The surface covered by this binder combined two kinds of structure on its target, a bacterial monooxygenase. On one side, helices presented aromatic and charged side chains. On the other, a loop ran into a strand, offering backbone groups, aliphatic side chains and further charges. The binder was a helical minibinder of 84 residues. All structures and binding effects described here were computed, and none was measured.

Target sequence: MNNHLFIIARIFPKTEFFAQAKQAILSIVPNTLEEEGCLQFAVHEDGKCLFLYEEWRSQEDLEKHYTMPYIAPIFEAYKEWLKEPVEINKLERLV

Starting binder: MGEYRRLVQILINLAKDEPGSYPVILMNFEVLIDDLKGKVDMEYVKKAFERLKKLKPSKEMIEVLEEVLERLAKILDEKEAANQ

The two are predicted to dock like this:
């Protein structure tokens, strides 16, 4: 098992938009999980941020995900909703 | 000024570590642009964004992002010095 891509994305909405951002992200989870290249897509929150733990088959599959029609409305809304840019960290699986 | 250094560094780190997240990098730049309104010359920032939109994930894209960070830091330093 080789070069799967593991990332965690931190979404930091403005306080007044947290609930909207959460619902928008939750709404695309079924479509995302049906993508052939998506192996994990787990959404967590701590009351201020949303954290998306993701596993993708390849870099190309992640890029394809970002171009899906259900993603575009979220990215457009992020321009109004986010307090800070989305932070993404690439992870190396240890166990 | 330190706040914008961290935010731009988020974009640079993403480009270096996860170039497949290129659409996120572009969206992040727009989030940053909105925060910079009234603080820097927006003509430079908007030209940098248009340049980035034409690039694919690449070494050149990373170089452009680093160039933009350095220029923004200089602009913000100059503005801060002029206001003191």
């Amino acid at each position: 098992m080789n070069n799967h891509l593991f990332i965690i994305a931190r979404i930091f909405p403005k306080t007044e938009f947290f609930a909207q951002a959460k619902q928008a992200i939750l709404s695309i989870v079924p479509n995302t999980l049906e993508e052939e290249g998506c192996l994990q897509f787990a959404v967590h929150e701590d009351g201020k941020c949303l954290f998306l733990y993701e596993e993708w088959r390849s870099q190309e599959d992640l890029e394809k995900h970002y171009t899906m029609p259900y993603i575009a409305p979220i990215f457009e809304a992020y321009k109004e909703w986010l307090k800070e840019p989305v932070e993404i960290n690439k992870l190396e699986r240890l166990v | 000024m330190g706040e914008y250094r961290r935010l731009v560094q988020i974009l640079i780190n993403l480009a270096k570590d996860e170039p497949g997240s290129y659409p996120v990098i572009l969206m992040n730049f727009e989030v940053l642009i909105d925060d910079l309104k009234g603080k820097v010359d927006m003509e430079y920032v908007k030209k940098a964004f248009e340049r980035l939109k034409k690039l694919k994930p690449s070494k050149e894209m990373i170089e452009v992002l680093e160039e933009v960070l350095e220029r923004l830091a200089k602009i913000l330093d100059e503005k801060e010095a002029a206001n003191q």

At the start, the binder's first helix lay along target residues Glu84 to Ile88. Its second helix reached from the target's Tyr66 and Phe75 across to Lys79 and the loop around Pro85. Each trial made one swap in the parent, meaning the best design up to that point, and was judged against it.

In trial 1, Glu30Arg was predicted to destabilize the complex greatly. Glu30, on the binder's second helix, had rested against target Lys79 and formed a salt bridge with it. With arginine, the binder could not be placed reliably. Replacing an attractive charge pair with two positive charges was a likely cause.

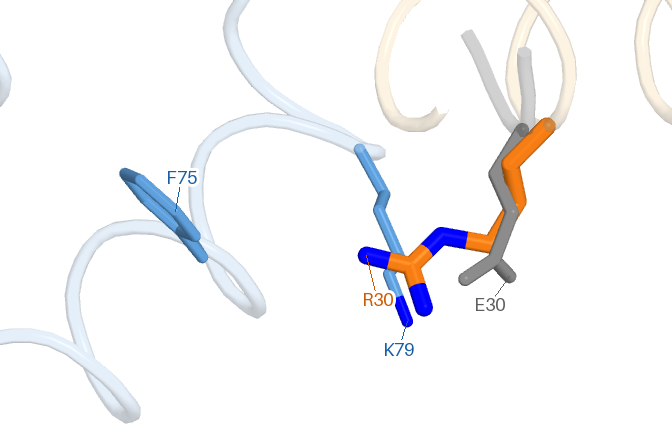
Glu30Arg overlaid on the parent's pose near target Phe75 and Lys79, with the old side chain gray, the new one orange and target residues blue. Only one of the repeated predictions is pictured each time, with dashes for its possible hydrogen bonds; only those that persist from model to model count as bonds in the text.

Trial 2, Gly20Glu, sent computed binding sharply down. Gly20 sat in the loop between the binder's first two helices and only grazed target Glu63, and the variant had no dependable binding mode. Glutamate may have been repelled by Glu63, or the loop may have needed the backbone angles that glycine allows.

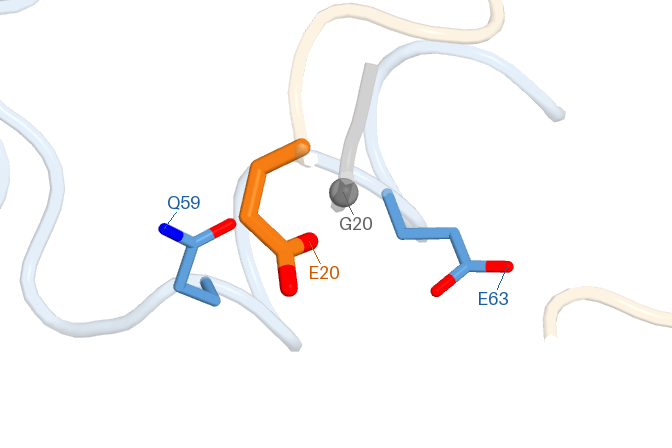
Gly20Glu overlaid on the parent's pose, with target Gln59 and Glu63.

Arg6Ala, in trial 3, was strongly disfavored by the calculation. On the binder's first helix, Arg6 had formed a salt bridge with target Glu84 while lying near the like charge of target Arg10. Alanine left the binder's placement uncertain, suggesting that the bridge was worth more than relief from that repulsion.

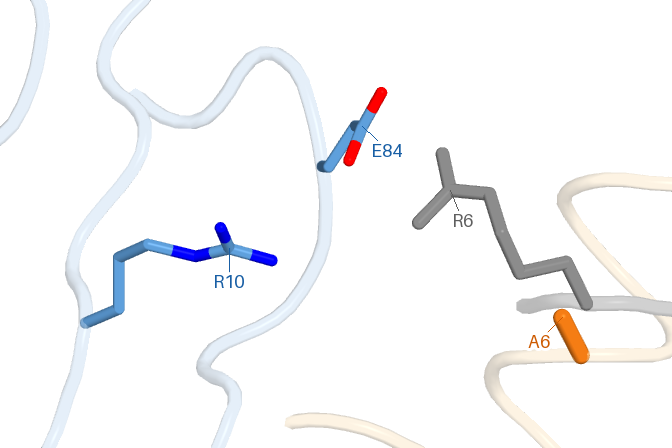
Arg6Ala, with target Arg10 and Glu84.

Trial 4 introduced Glu30Tyr, which was expected to give a much weaker binder. Again no trustworthy complex emerged. Since neutral tyrosine fared badly just as arginine had, the simplest shared explanation was loss of the salt bridge to target Lys79, with no added positive charge needed to do the damage.

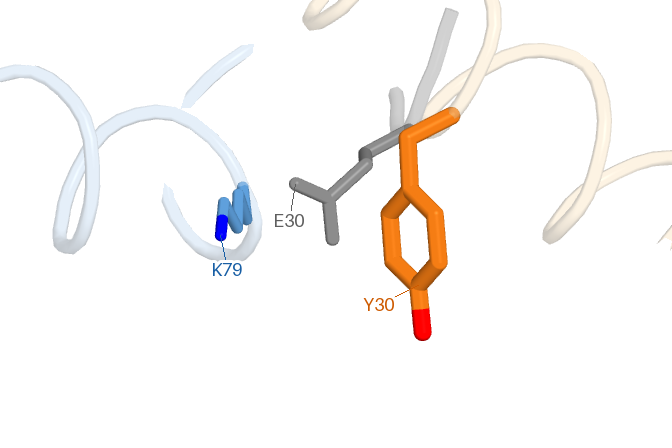
Glu30Tyr overlaid on the parent's pose, with target Lys79.

With Met27Arg in trial 5, computed binding fell steeply. Met27, on the binder's second helix, had nestled among target Phe75, Tyr78 and Val86. The variant could not be positioned with confidence, probably because burying a charge among nonpolar groups strips away its water and offers little in return.

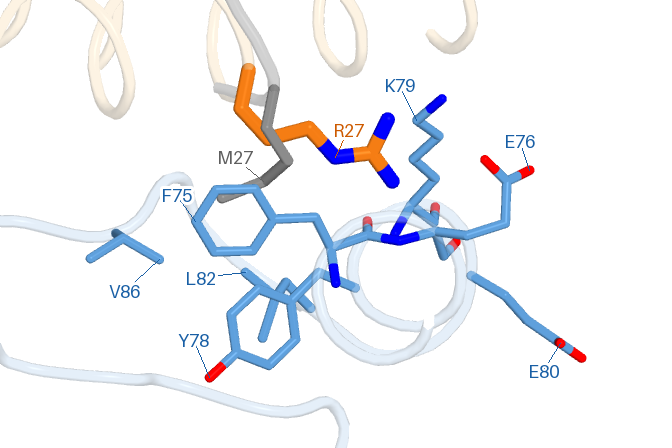
Met27Arg overlaid on the parent's pose, with target Phe75, Glu76, Tyr78, Lys79, Glu80, Leu82 and Val86.

Trial 6, Asp17Phe, left computed binding about unchanged, and the parent was retained. Asp17, at the end of the binder's first helix, had just brushed target Gln59. Phenylalanine found no consistent partner, and binder Pro23 lost contact with target Tyr66. A large hydrophobic side chain apparently added little without a surface to cover.

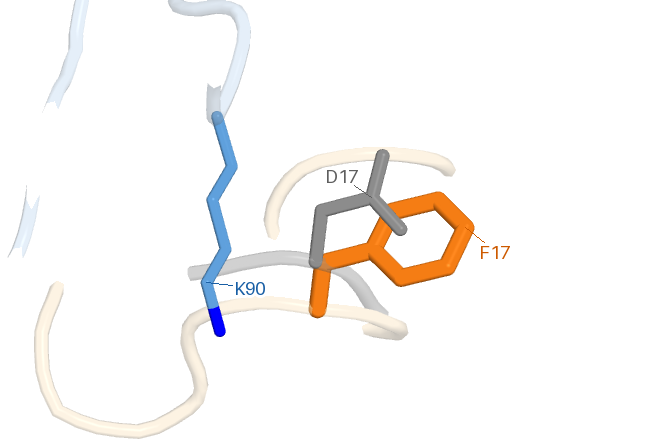
Asp17Phe, with target Lys90.

In trial 7, Asn28Gln was predicted to destabilize the complex. Asn28, on the binder's second helix, lay against target Pro85 and Val86 and hydrogen-bonded to the Val86 backbone. Glutamine preserved all of this, but binder Ile10 parted from target Glu87, binder Ser21 from target Tyr66, and binder Arg6 from the vicinity of target Arg10. Keeping the bond with a longer side chain may have displaced the rest of the binder.

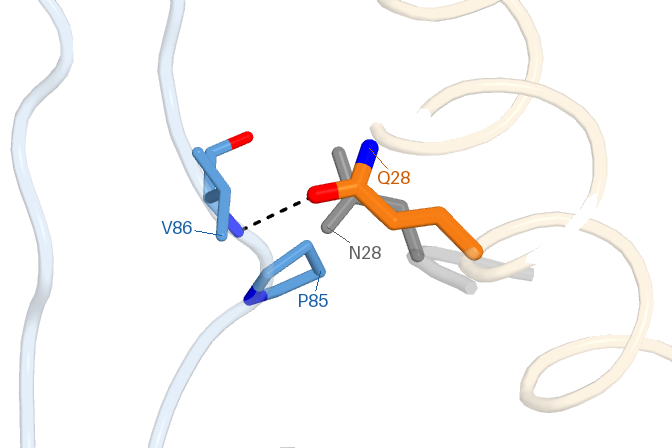
Asn28Gln, with target Pro85 and Val86.

In trial 8, Leu11Val was predicted to stabilize the complex greatly, and this variant became the parent. Both side chains touched target Pro85 from the binder's first helix, so the contacts did not explain the gain. One possibility was that the shorter valine let the helix settle more comfortably over the rigid proline ring.

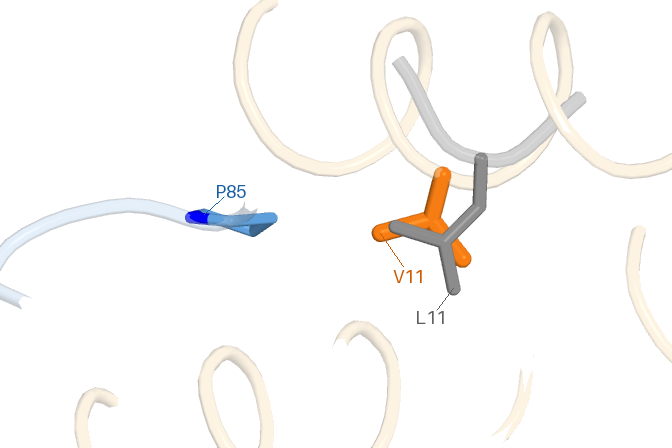
Leu11Val, with target Pro85.

Val31Phe, in trial 9, was disfavored by the calculation. From the binder's second helix, Val31 contacted target Leu82, Glu84 and Pro85, and phenylalanine added Lys83. Binder Val24 and Leu32 also gained contacts, but binder Glu18 left target Gln59, and binder Asp34 lost a salt bridge to target Lys14. The ring may have shifted the binder, improving local packing at a cost elsewhere.

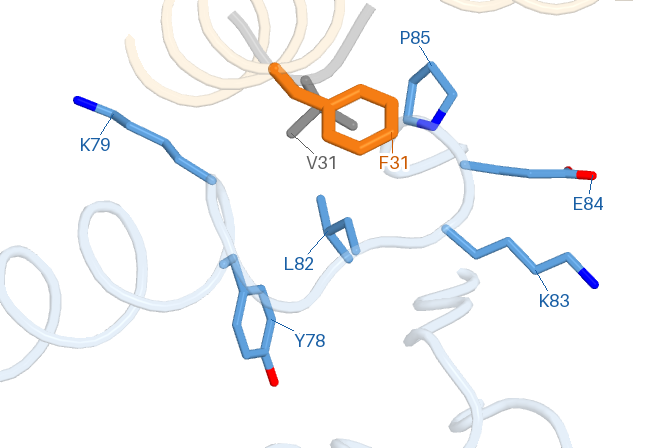
Val31Phe, with target Tyr78, Lys79, Leu82, Lys83, Glu84 and Pro85.

Trial 10, Pro23Met, lowered computed binding. Near the start of the binder's second helix, Pro23 had leaned on target Tyr66 and Phe75, whereas methionine met only Phe75. The compact ring probably fitted this aromatic pair better than a flexible chain, and proline is often well suited to the first turn of a helix.

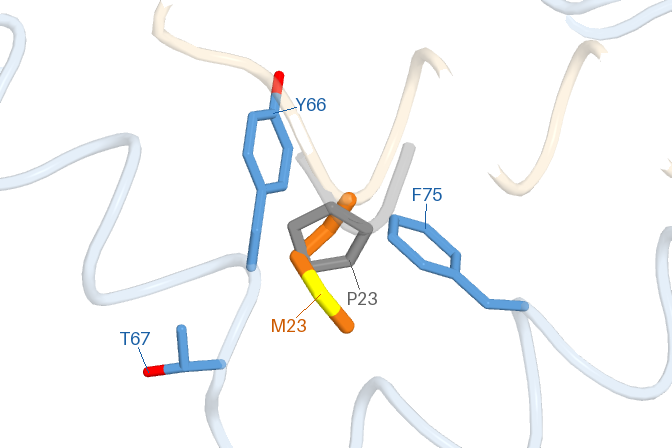
Pro23Met, with target Tyr66, Thr67 and Phe75.

The Asn28Thr variant of trial 11 was expected to be a much weaker binder. No reliable arrangement on the target was found. Threonine is short and branched, and may have been unable to reach the backbone of target Val86. Taken with the glutamine result, this suggested that asparagine's length mattered as well as its polarity.

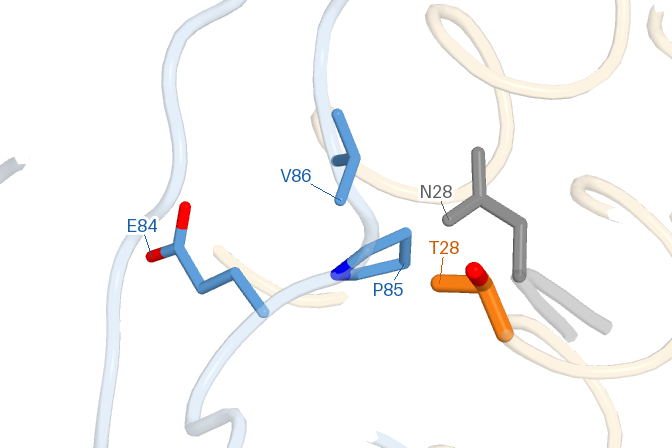
Asn28Thr overlaid on the parent's pose, with target Glu84, Pro85 and Val86.

Trial 12, Glu18Phe, raised computed binding, and the swap was carried forward. In the binder's loop, Glu18 had rested only on target Gln59. Phenylalanine also reached target Leu5, Ile7, Leu62, Ile88 and Lys90, while binder Asp17 gained a backbone hydrogen bond with Gln59. The ring appeared to fill a largely hydrophobic pocket that the same side chain at position 17 had missed.

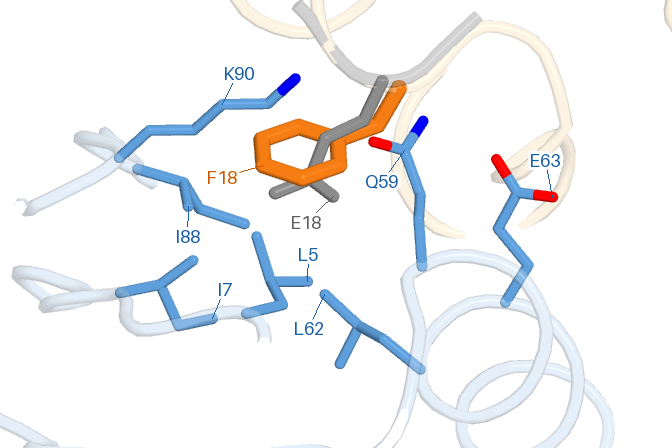
Glu18Phe, with target Leu5, Ile7, Gln59, Leu62, Glu63, Ile88 and Lys90.

In trial 13, the calculation disfavored Val24Trp. Val24, on the binder's second helix, sat against target Tyr66 and Phe75. Tryptophan kept Phe75 but traded Tyr66 for Val86 and Ile88, and binder Asn28 lost its packing against target Val86. The bulky indole may have intruded on space that its neighbor used.

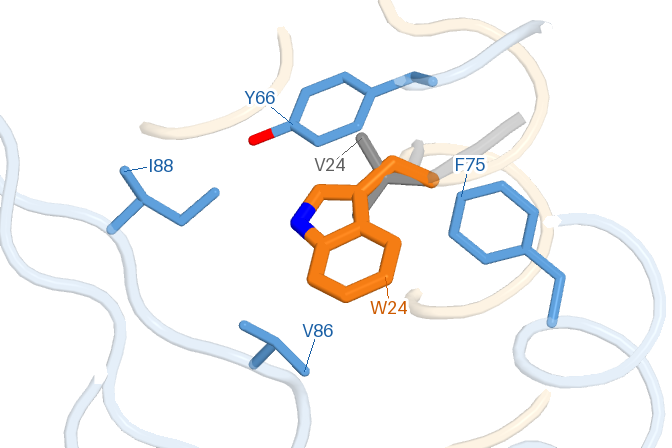
Val24Trp, with target Tyr66, Phe75, Val86 and Ile88.

In trial 14, the calculation favored Phe49Glu, which joined the parent. Position 49 lay on the binder's third helix, where neither side chain made lasting contact with the target. Elsewhere, binder Met27 exchanged target Val86 for Leu82, binder Phe18 left target Gln59, and binder Gly20 lost a backbone hydrogen bond with target Glu63. These changes offered no clear explanation, although an indirect effect through the binder's own helix packing was possible.

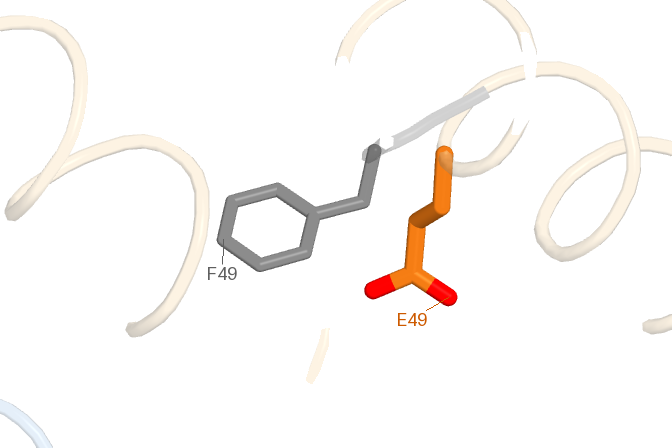
Phe49Glu, with no target residue near enough to be drawn.

Val24Leu, in trial 15, was predicted to destabilize the complex severely. Leucine retained target Tyr66 and Phe75 and added Val86, and binder Phe18, Gly20 and Asp34 regained earlier contacts. However, binder Pro23 lost target Tyr66, and the salt bridge from binder Glu30 to target Lys79 broke. Both replacements of Val24 pointed to a site suited to a small side chain, though size alone could not explain why leucine cost more than tryptophan.

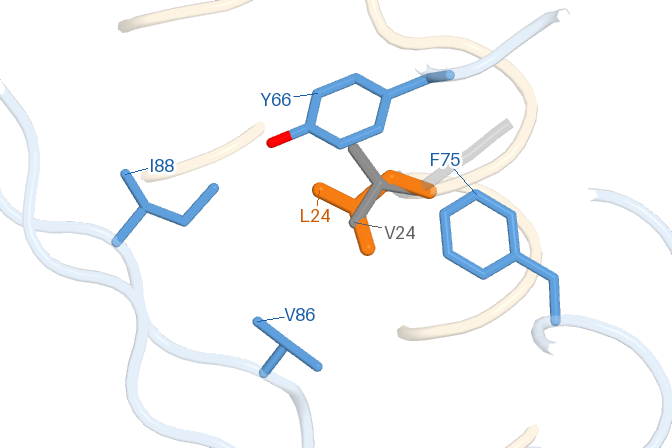
Val24Leu, with target Tyr66, Phe75, Val86 and Ile88.

With Phe18Val in trial 16, computed binding dropped a long way. Valine lost target Leu5 and Ile7 and only skimmed Leu62, Ile88 and Lys90. Binder Asp17 also lost its backbone hydrogen bonds with target Gln59 and Lys90. Hydrophobic character alone seemed insufficient, and the pocket probably required the reach of the ring.

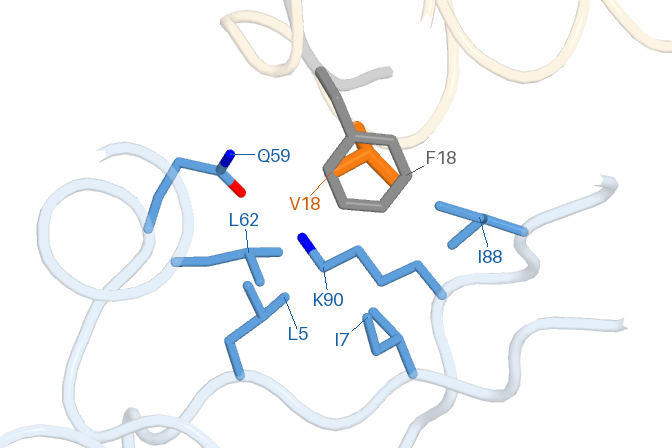
Phe18Val, with target Leu5, Ile7, Gln59, Leu62, Ile88 and Lys90.

Trial 17 introduced Ile10Lys, which was expected to give a weaker binder. On the binder's first helix, lysine kept isoleucine's contacts with target Pro85 and Glu87, adding a salt bridge to Glu84 and a hydrogen bond to the Pro85 backbone. Among other shifts, binder Phe18 lost target Leu5, and binder Glu30 lost its bridge to target Lys79. The new polar bonds apparently did not repay those losses.

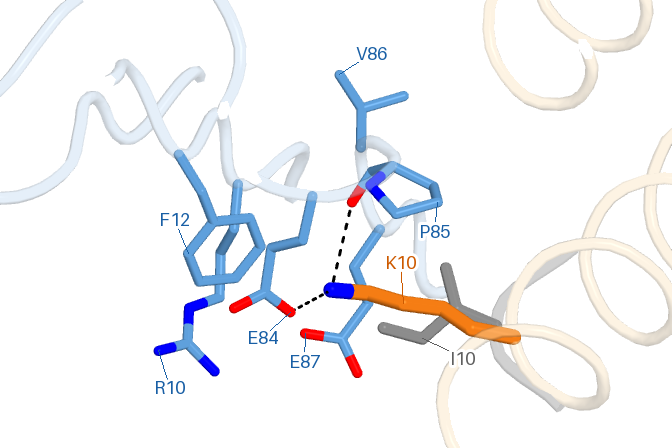
Ile10Lys, with target Arg10, Phe12, Glu84, Pro85, Val86 and Glu87.

The best design overall carried Leu11Val + Glu18Phe + Phe49Glu. It was predicted to be a far stronger binder than the starting design, and its interface was modelled with confidence.

Final binder: MGEYRRLVQIVINLAKDFPGSYPVILMNFEVLIDDLKGKVDMEYVKKAEERLKKLKPSKEMIEVLEEVLERLAKILDEKEAANQ

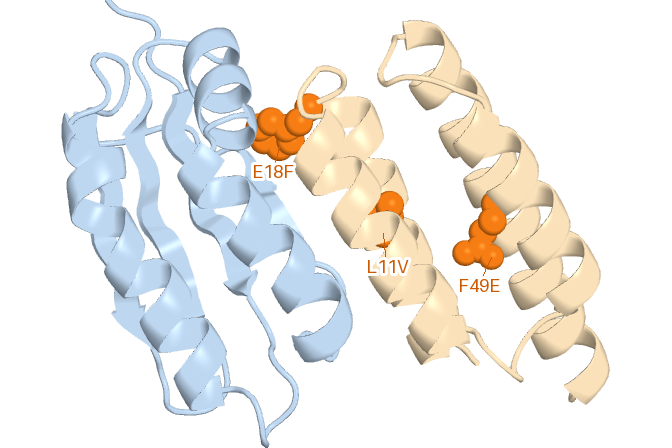
The whole final complex, with the target pale blue, the binder pale orange and the side chains changed by Leu11Val + Glu18Phe + Phe49Glu as orange spheres.

Taken together, the predictions favored nonpolar side chains sized to each part of this target. Binder position 18 did best with an aromatic ring in the pocket lined by target Leu5, Ile7, Leu62 and Ile88. Compact residues were preferred elsewhere: binder Val11 and Val31 against target Pro85, and binder Pro23 and Val24 against target Tyr66 and Phe75. Beside them, binder Met27 supplied an uncharged chain for target Phe75 and Tyr78.

The favored polar contacts were binder Asn28 to the backbone of target Val86, binder Glu30 to target Lys79, and binder Arg6 to target Glu84. The calculation also preferred glycine at binder position 20 and, for unclear reasons, glutamate at 49. It argued against removing those salt bridges, placing a positive charge at 27, shrinking the side chain at 18, changing its length at 28, or adding bulk at 24 and 31. Swaps at 10, 24 and 31 that gained local contacts while disturbing established ones were all disfavored.